User: The target is a Clan AA aspartic protease from Sulfolobaceae, possibly one domain of a longer protein. The binder is a nanobody of 118 residues. Both are numbered sequentially along the chain shown, not by an antibody scheme.
Target sequence: MNLDLEVEGVTVKFKIDSGFDGECLVSYDIFRSLPGEELEGPPVRLSDGNMYATMMKMVKIKFLGKEIYAICIANSFINKNLIGEKLLERLQIILDYKNLQVKDP
Starting binder sequence: QVQLQESGGGLVQPGGSLRLSCIASGRTSSIYAMGWFRQVPGKERTFVSGIFWDTGDTYYVNSVKGRFTISRDRAKNTVYLQMNSLKPEDTAVYYCAARLPGEGKIYWGQGTQVTVSS

Here is the predicted structure of the unmutated complex.
């Protein structure tokens, strides 16, 4: 299942991955283009069975007219854009609130 | 398709040094990054160091910073890992890795054993 999100003004196509324990993971090419200070991030295990040291940035995400800040991580050997359950839950709350406001027929 | 062949592993005493090499062959004209992972039996394979092929920018896991140095020779399609001040916890099978642009797949070598023991 894929989801397009605006990250720092750039639309990125993400895969939703419930096995990813984090908020946001992006390919390193996208990560290098993001503004902000590059900080040491937590290690992550991915479904390929490998552990990766990561770098991280705090990024602004726009979704349904709302801005939220999330942590995106990257490693030079990962060519994936992933949304984990921690960020998905936050996005679902925004979606539910928006549906309530459109409402109610 | 990319093939990777490591060399340079062996047995050294604590505080010693080793230099690993990895030669890439096949479709090497567009290598994006190369690097090293290591694996202890019964544990997951873990990132050690990487280098971007075009820029030469380098990255390391914290436990090896200041002790290990990754470098590349683009003409020979070879990446190196200079391992100094080796510790028993560096004992592992070291795998060379490569990534091509637009691919999610990591290409792996066969691995080379590094043993740090008195």
Where does the binder sit, and how far can the answers be trusted?

Model: The modelled site combines a helix carrying the target's Tyr28 and Asp29, a strand region running from Arg45 to Ala53, and a loop from Asn75 to Asn79. The binder's framework covers the strand: its Phe37 and Phe47 pack on the target's Tyr52 and Phe77, and its Glu44 pairs with the target's Arg45. CDR1 and CDR2 face the helix, and CDR3 lies along the loop. Nothing here was measured at the bench; the structures and the effects on binding are all computed. Each design is compared with the parent, meaning the best design so far.

User: Start in CDR3, with I106T. Describe its predicted binding consequence.

Model: Decline, and the model expects a large one. In the parent, Ile106 packs on the target's Phe77; the model cannot place Thr106 with confidence. Thr is smaller and more polar, so it probably offers this aromatic neighbor less greasy surface. The parent stays as it was.

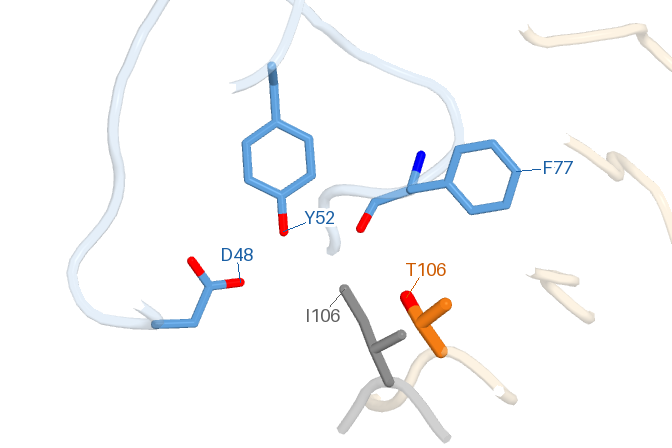
Close-up of I106T, with the old side chain in gray, the new one in orange and the target's Asp48, Tyr52 and Phe77 in blue. The close-ups each come from a single predicted structure, whose polar contacts are dashed; the description keeps to bonds found in a majority of the models.

User: Next is G102F, also in CDR3. Is it predicted to improve complementarity with the target?

Model: No, binding is predicted to worsen. Gly102 only grazes the target's Asn79, and Phe102 does no more than that. The contacts don't explain the drop, though a large greasy side chain that finds no partner may simply be a burden. The parent is unchanged.

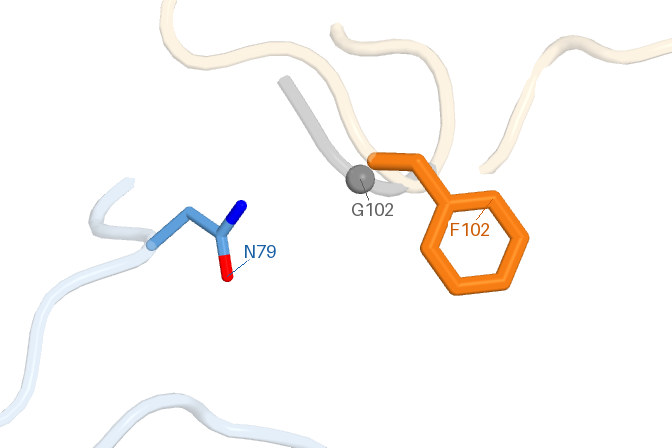
Close-up of G102F beside the target's Asn79.

User: In CDR1, does Y32D improve predicted binding?

Model: No, it is predicted to make binding much worse. Tyr32 packs on the target's Asp29 and hydrogen-bonds to it, whereas Asp32 has no reliable placement. Two negative charges facing each other would likely repel, and the aromatic ring is gone too. The parent keeps Tyr32.

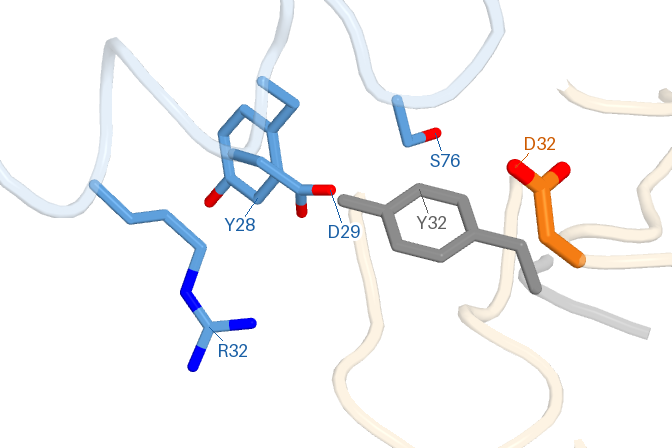
Close-up of Y32D with the target's Tyr28, Asp29, Arg32 and Ser76.

User: Back in CDR3, is E103I expected to keep, gain or lose binding?

Model: It is likely to lose binding, according to the prediction. Glu103 reaches the target's Asn79 through a hydrogen bond from its own backbone, not its side chain. With Ile103, that contact can no longer be modelled with confidence. Trading a charged side chain for a greasy one may unsettle this stretch of the loop, but that is only an inference. The parent stands.

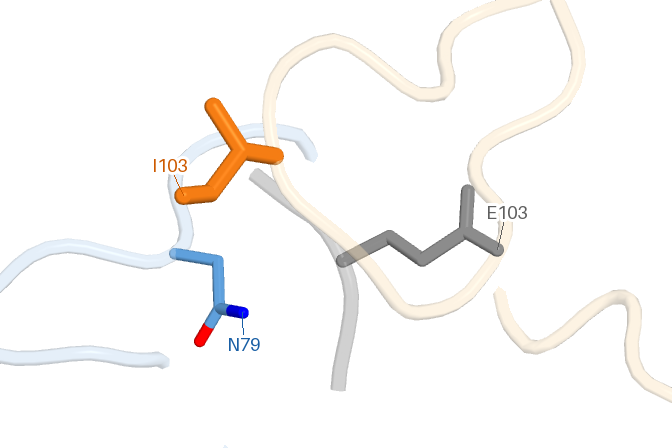
Close-up of E103I beside the target's Asn79.

User: Now a pair: F52W in CDR2 with I106M in CDR3. Does this design retain less predicted affinity than the parent?

Model: Yes, it is predicted to retain much less. Phe52 packs on the target's Tyr28 and Ser76, and Ile106 on its Phe77; neither replacement settles into a trustworthy position. Trp is bulkier than Phe and may not fit, but the swaps came together, so the loss can't be assigned to either. Neither is carried forward.

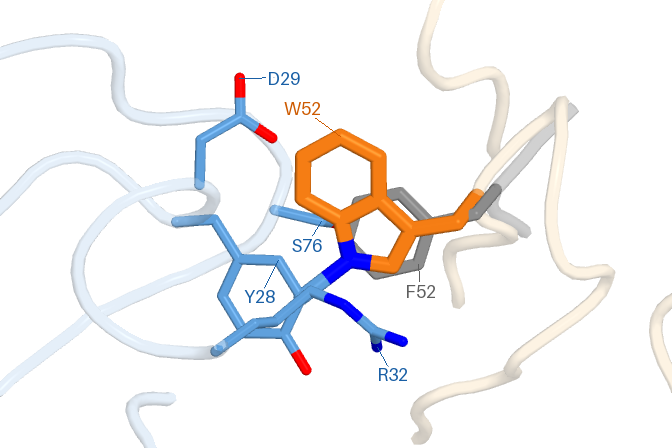
Close-up of F52W with the target's Tyr28, Asp29, Arg32 and Ser76.

User: Another CDR3 pair, R99H with E103L. Say whether it raises predicted binding.

Model: It doesn't; it is predicted to lower it greatly. Arg99 packs on the target's Phe77 and Asn79, and its side chain hydrogen-bonds to Asn79 and to the backbone of Ser76. Glu103 adds its backbone hydrogen bond to Asn79. Neither new residue has a dependable pose. His is shorter than Arg and may not cover the same ground, though Leu103 could share the blame. The parent remains.

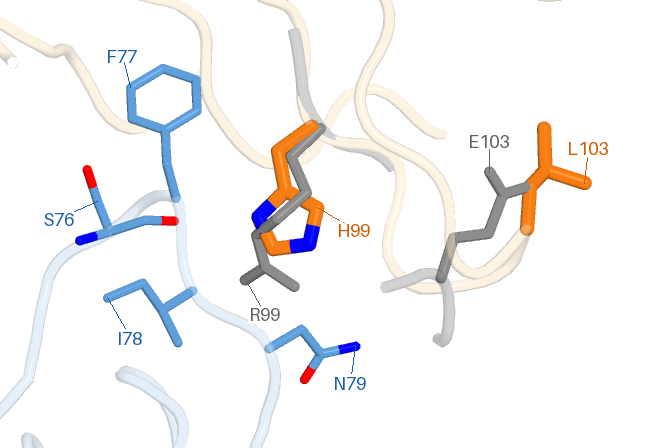
R99H and E103L laid onto the parent's pose, with the target's Ser76, Phe77, Ile78 and Asn79.

User: Take R99F alone. Describe its predicted binding consequence.

Model: Decline, again a large one by prediction. Phe99 could in principle pack against the target's Phe77, but its side chain cannot hydrogen-bond as Arg99 does to Ser76 and Asn79. The model finds no confident place for it. Greasy surface alone probably isn't enough here, and Arg99 stays.

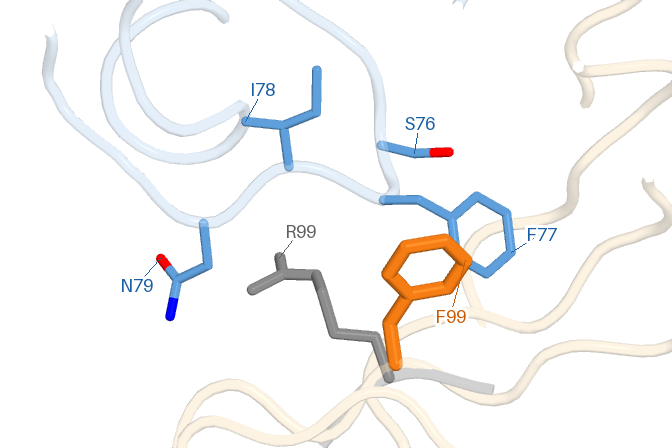
R99F laid onto the parent's pose, with the target's Ser76, Phe77, Ile78 and Asn79.

User: Consider F52Y in CDR2 together with G104S in CDR3. Is complementarity with the target predicted to improve?

Model: Yes, binding is predicted to improve. Tyr52 still packs on the target's Tyr28 but gives up Ser76. Gly104 merely brushes Asn79, while the side chain of Ser104 hydrogen-bonds to that residue's backbone. The binder's Tyr32 also comes to pack on the target's Tyr28. The new hydrogen bond is a plausible source of the gain, but this pair alone can't prove it. Both swaps are carried into the new parent.

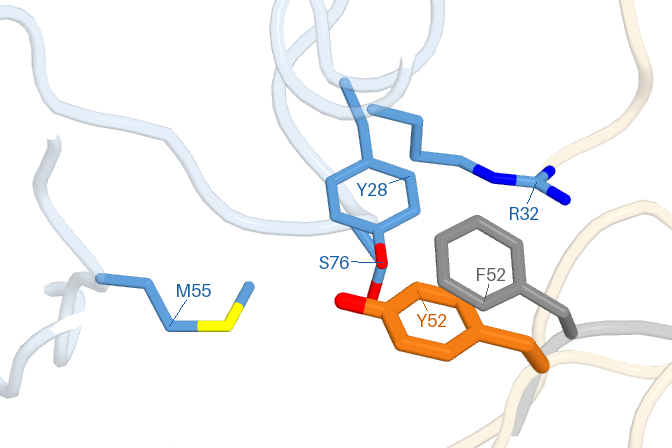
Close-up of F52Y with the target's Tyr28, Arg32, Met55 and Ser76.

User: On that parent, R99N comes with G102A. Does the pair improve predicted binding?

Model: No, it is predicted to make binding much worse. Asn99 keeps a hydrogen bond to the backbone of the target's Ser76, keeps packing on Phe77 and hydrogen-bonds to Asn79, but it no longer packs on Asn79. Nearby, the hydrogen bonds from Glu103 and Ser104 to Asn79 disappear. Asn is polar but shorter than Arg, so it may not support the loop as well; Ala102, which makes no steady contact, may contribute too. The parent is unchanged.

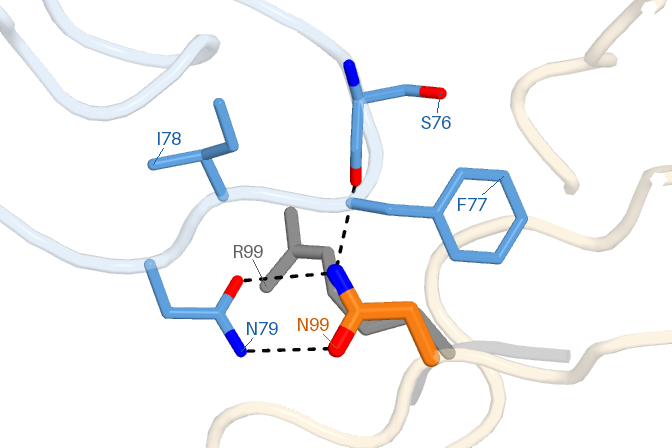
Close-up of R99N with the target's Ser76, Phe77, Ile78 and Asn79.

User: In CDR2, is Y59V expected to keep, gain or lose binding?

Model: It is predicted to lose binding. Tyr59 packs on the target's Met55, and so does Val59, but the hydrogen bond from Ser104 to Asn79 drops out of the model. Val lacks Tyr's ring and hydroxyl, which probably matters at this position. The parent keeps Tyr59.

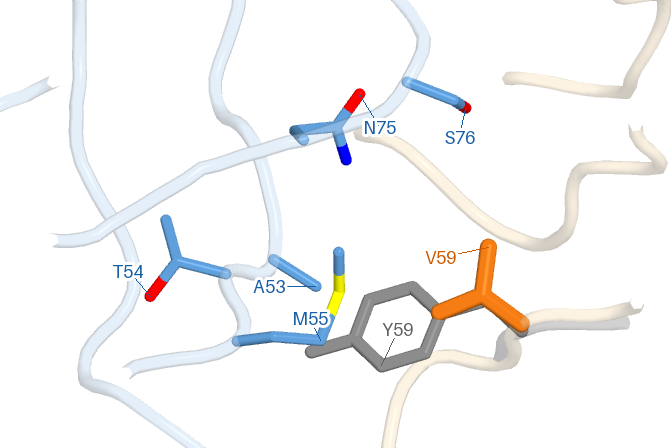
Close-up of Y59V with the target's Ala53, Thr54, Met55, Asn75 and Ser76.

User: What about Y59V combined with Y32R in CDR1? Does that retain less predicted affinity than the parent?

Model: No, it is predicted to retain about the same. Arg32 swaps Tyr32's packing and hydrogen bond for a salt bridge with the target's Asp29, and the binder's Tyr52 gains a hydrogen bond to Asp29. Val59 has no steady contact. Since Y59V alone is predicted to hurt, Arg32's opposite charge may be compensating, but Y32R isn't tested alone. With no gain, neither swap is kept.

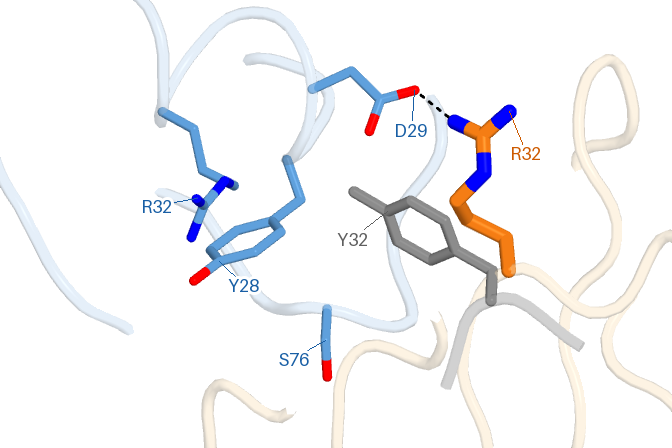
Close-up of Y32R with the target's Tyr28, Asp29, Arg32 and Ser76.

User: At the base of CDR3, A97L comes with A98S. Say whether the pair raises predicted binding.

Model: It doesn't; a large drop is predicted. Ala97 packs on the target's Phe77 and Ala98 just touches it, yet neither replacement can be positioned reliably. Leu97 may be too bulky for the space Ala fills, but the two effects can't be separated. Both alanines stay.

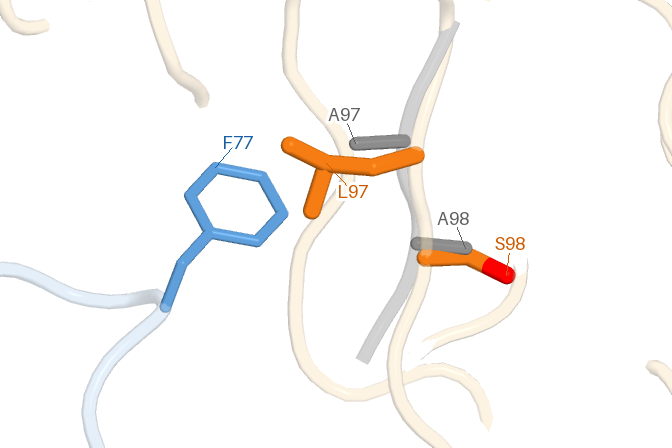
A97L and A98S laid onto the parent's pose, with the target's Phe77.

User: Return to CDR2 with Y59F. Describe its predicted binding consequence.

Model: Decline, as the model sees it. Tyr59 packs on the target's Met55; Phe59 packs on Tyr28 and Ser76 instead, while the binder's Tyr32 loses its packing on Tyr28. The ring survives and only the hydroxyl is removed, so that polar group probably earns its place. Tyr59 remains in the parent.

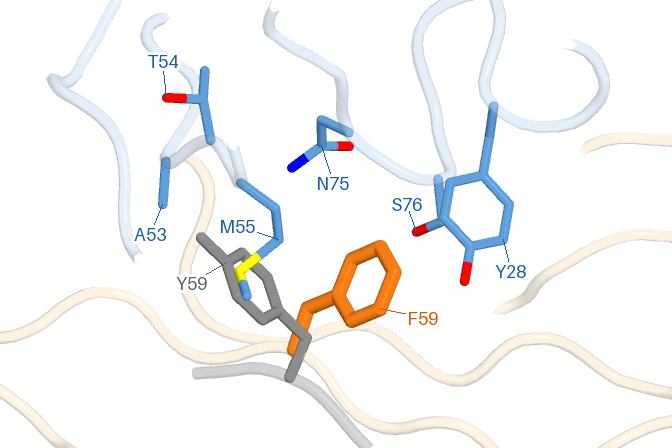
Close-up of Y59F with the target's Tyr28, Ala53, Thr54, Met55, Asn75 and Ser76.

User: In CDR3, is R99V predicted to improve complementarity with the target?

Model: No, binding is predicted to worsen greatly. Arg99's hydrogen bond to the backbone of Ser76 and its packing on Phe77 and Asn79 have no confident replacement. Val is short and can't hydrogen-bond through its side chain, a likely handicap. The parent keeps Arg99.

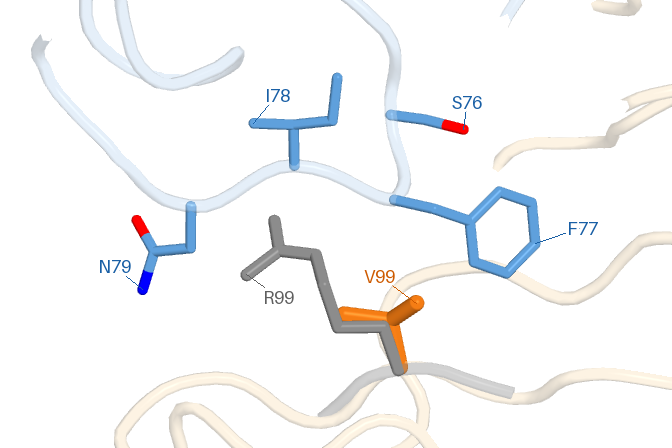
R99V laid onto the parent's pose, with the target's Ser76, Phe77, Ile78 and Asn79.

User: Y52F restores the starting residue in CDR2 while Ser104 stays. Does it improve predicted binding?

Model: No, it's predicted to be roughly neutral. Both side chains pack on the target's Tyr28, and Phe52 also touches Ser76. The hydroxyl at 52 therefore seems to matter little. This design is the starting one plus G104S, so the earlier predicted gain appears to rest mainly on Ser104. The parent still carries Tyr52.

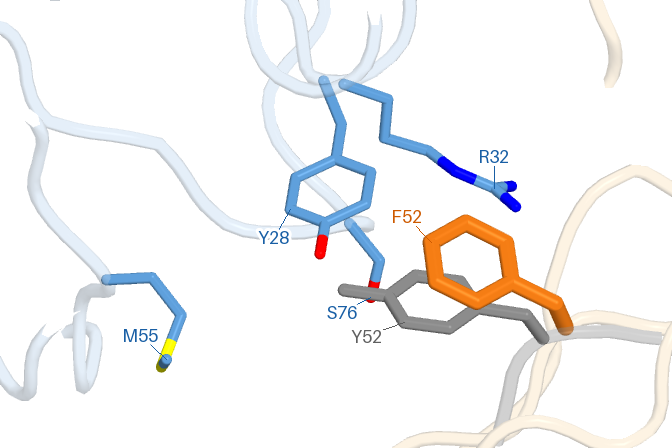
Close-up of Y52F with the target's Tyr28, Arg32, Met55 and Ser76.

User: Near the end of CDR3, is K105T expected to keep, gain or lose binding?

Model: It is predicted to gain binding. Neither Lys105 nor Thr105 makes a steady contact with the target, and the model even loses a salt bridge between the binder's Lys65 and the target's Glu40. The contacts don't explain the gain. Thr105 joins Tyr52 and Ser104 in the new parent.

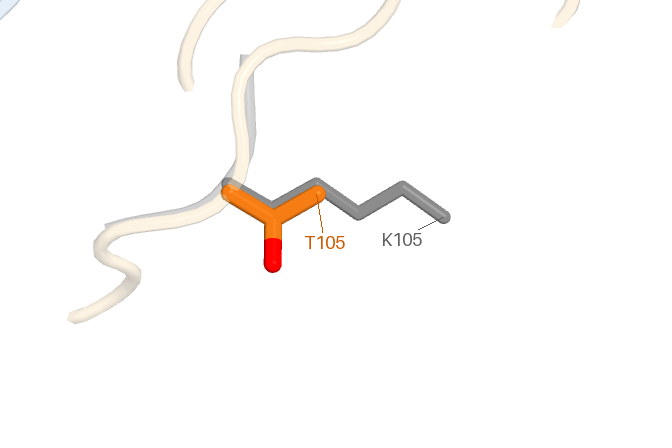
Close-up of K105T, with no target residue close enough to be drawn.

User: On that parent, M34W in CDR1 is paired with Y52V in CDR2. Does the design retain less predicted affinity?

Model: No, it is predicted to hold more. Trp34, like Met34, only grazes the target's Phe77. Val52 keeps the packing on Tyr28 but gives up Ser76, which the binder's Ala33 now packs on. Tyr59 shifts from Ala53 and Thr54 toward Tyr28, where it packs and hydrogen-bonds. A smaller residue at 52 may leave room for that shift, but the credit can't be divided between the swaps. Both are carried forward.

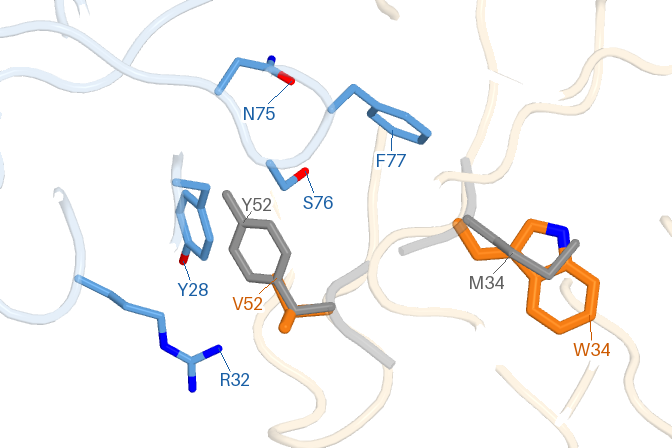
Close-up of Y52V and M34W with the target's Tyr28, Arg32, Asn75, Ser76 and Phe77.

User: Which design is best overall, and how does it differ from the start?

Model: This last one is. It carries M34W, F52V, G104S and K105T relative to the start, and is predicted to bind far better.
Best design sequence: QVQLQESGGGLVQPGGSLRLSCIASGRTSSIYAWGWFRQVPGKERTFVSGIVWDTGDTYYVNSVKGRFTISRDRAKNTVYLQMNSLKPEDTAVYYCAARLPGESTIYWGQGTQVTVSS

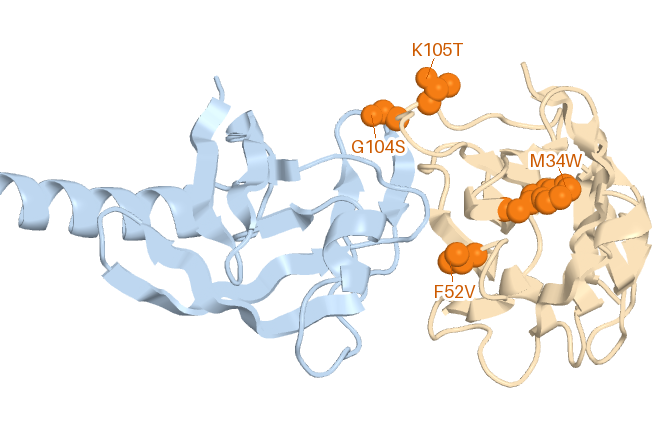
The whole complex, with the target in pale blue, the binder in pale orange and the side chains that differ from the start as orange spheres.

User: So what does this target want from a binder?

Model: Along the target's 75–79 loop, the predictions favor Arg at 99, long and able to hydrogen-bond: Phe and Val each fail alone, and His and Asn fail in pairs. They favor Ile at 106 to pack on Phe77, since the more polar Thr does badly; Met is tested only beside F52W. Ser104 suits the backbone of Asn79. Keeping Glu103 and small Gly102 looks safer than adding greasy bulk, and the small Ala97 and Ala98 are best left alone, though they are tested only together.

Facing the helix, position 59 favors Tyr with its hydroxyl. Position 32 suits Tyr, and perhaps Arg, but not a negative charge beside Asp29. Position 52 is tolerant: Phe, Tyr and Val all appear in good designs, while Trp looks risky, though it is tried only with I106M. Thr105 is favored for reasons the contacts don't show, and Trp34's share remains unresolved.

On the strand, the binder's Phe37, Glu44, Arg45 and Phe47 hold steady greasy, charged and backbone contacts. None is varied here, so keeping them is a sensible default, not a tested rule.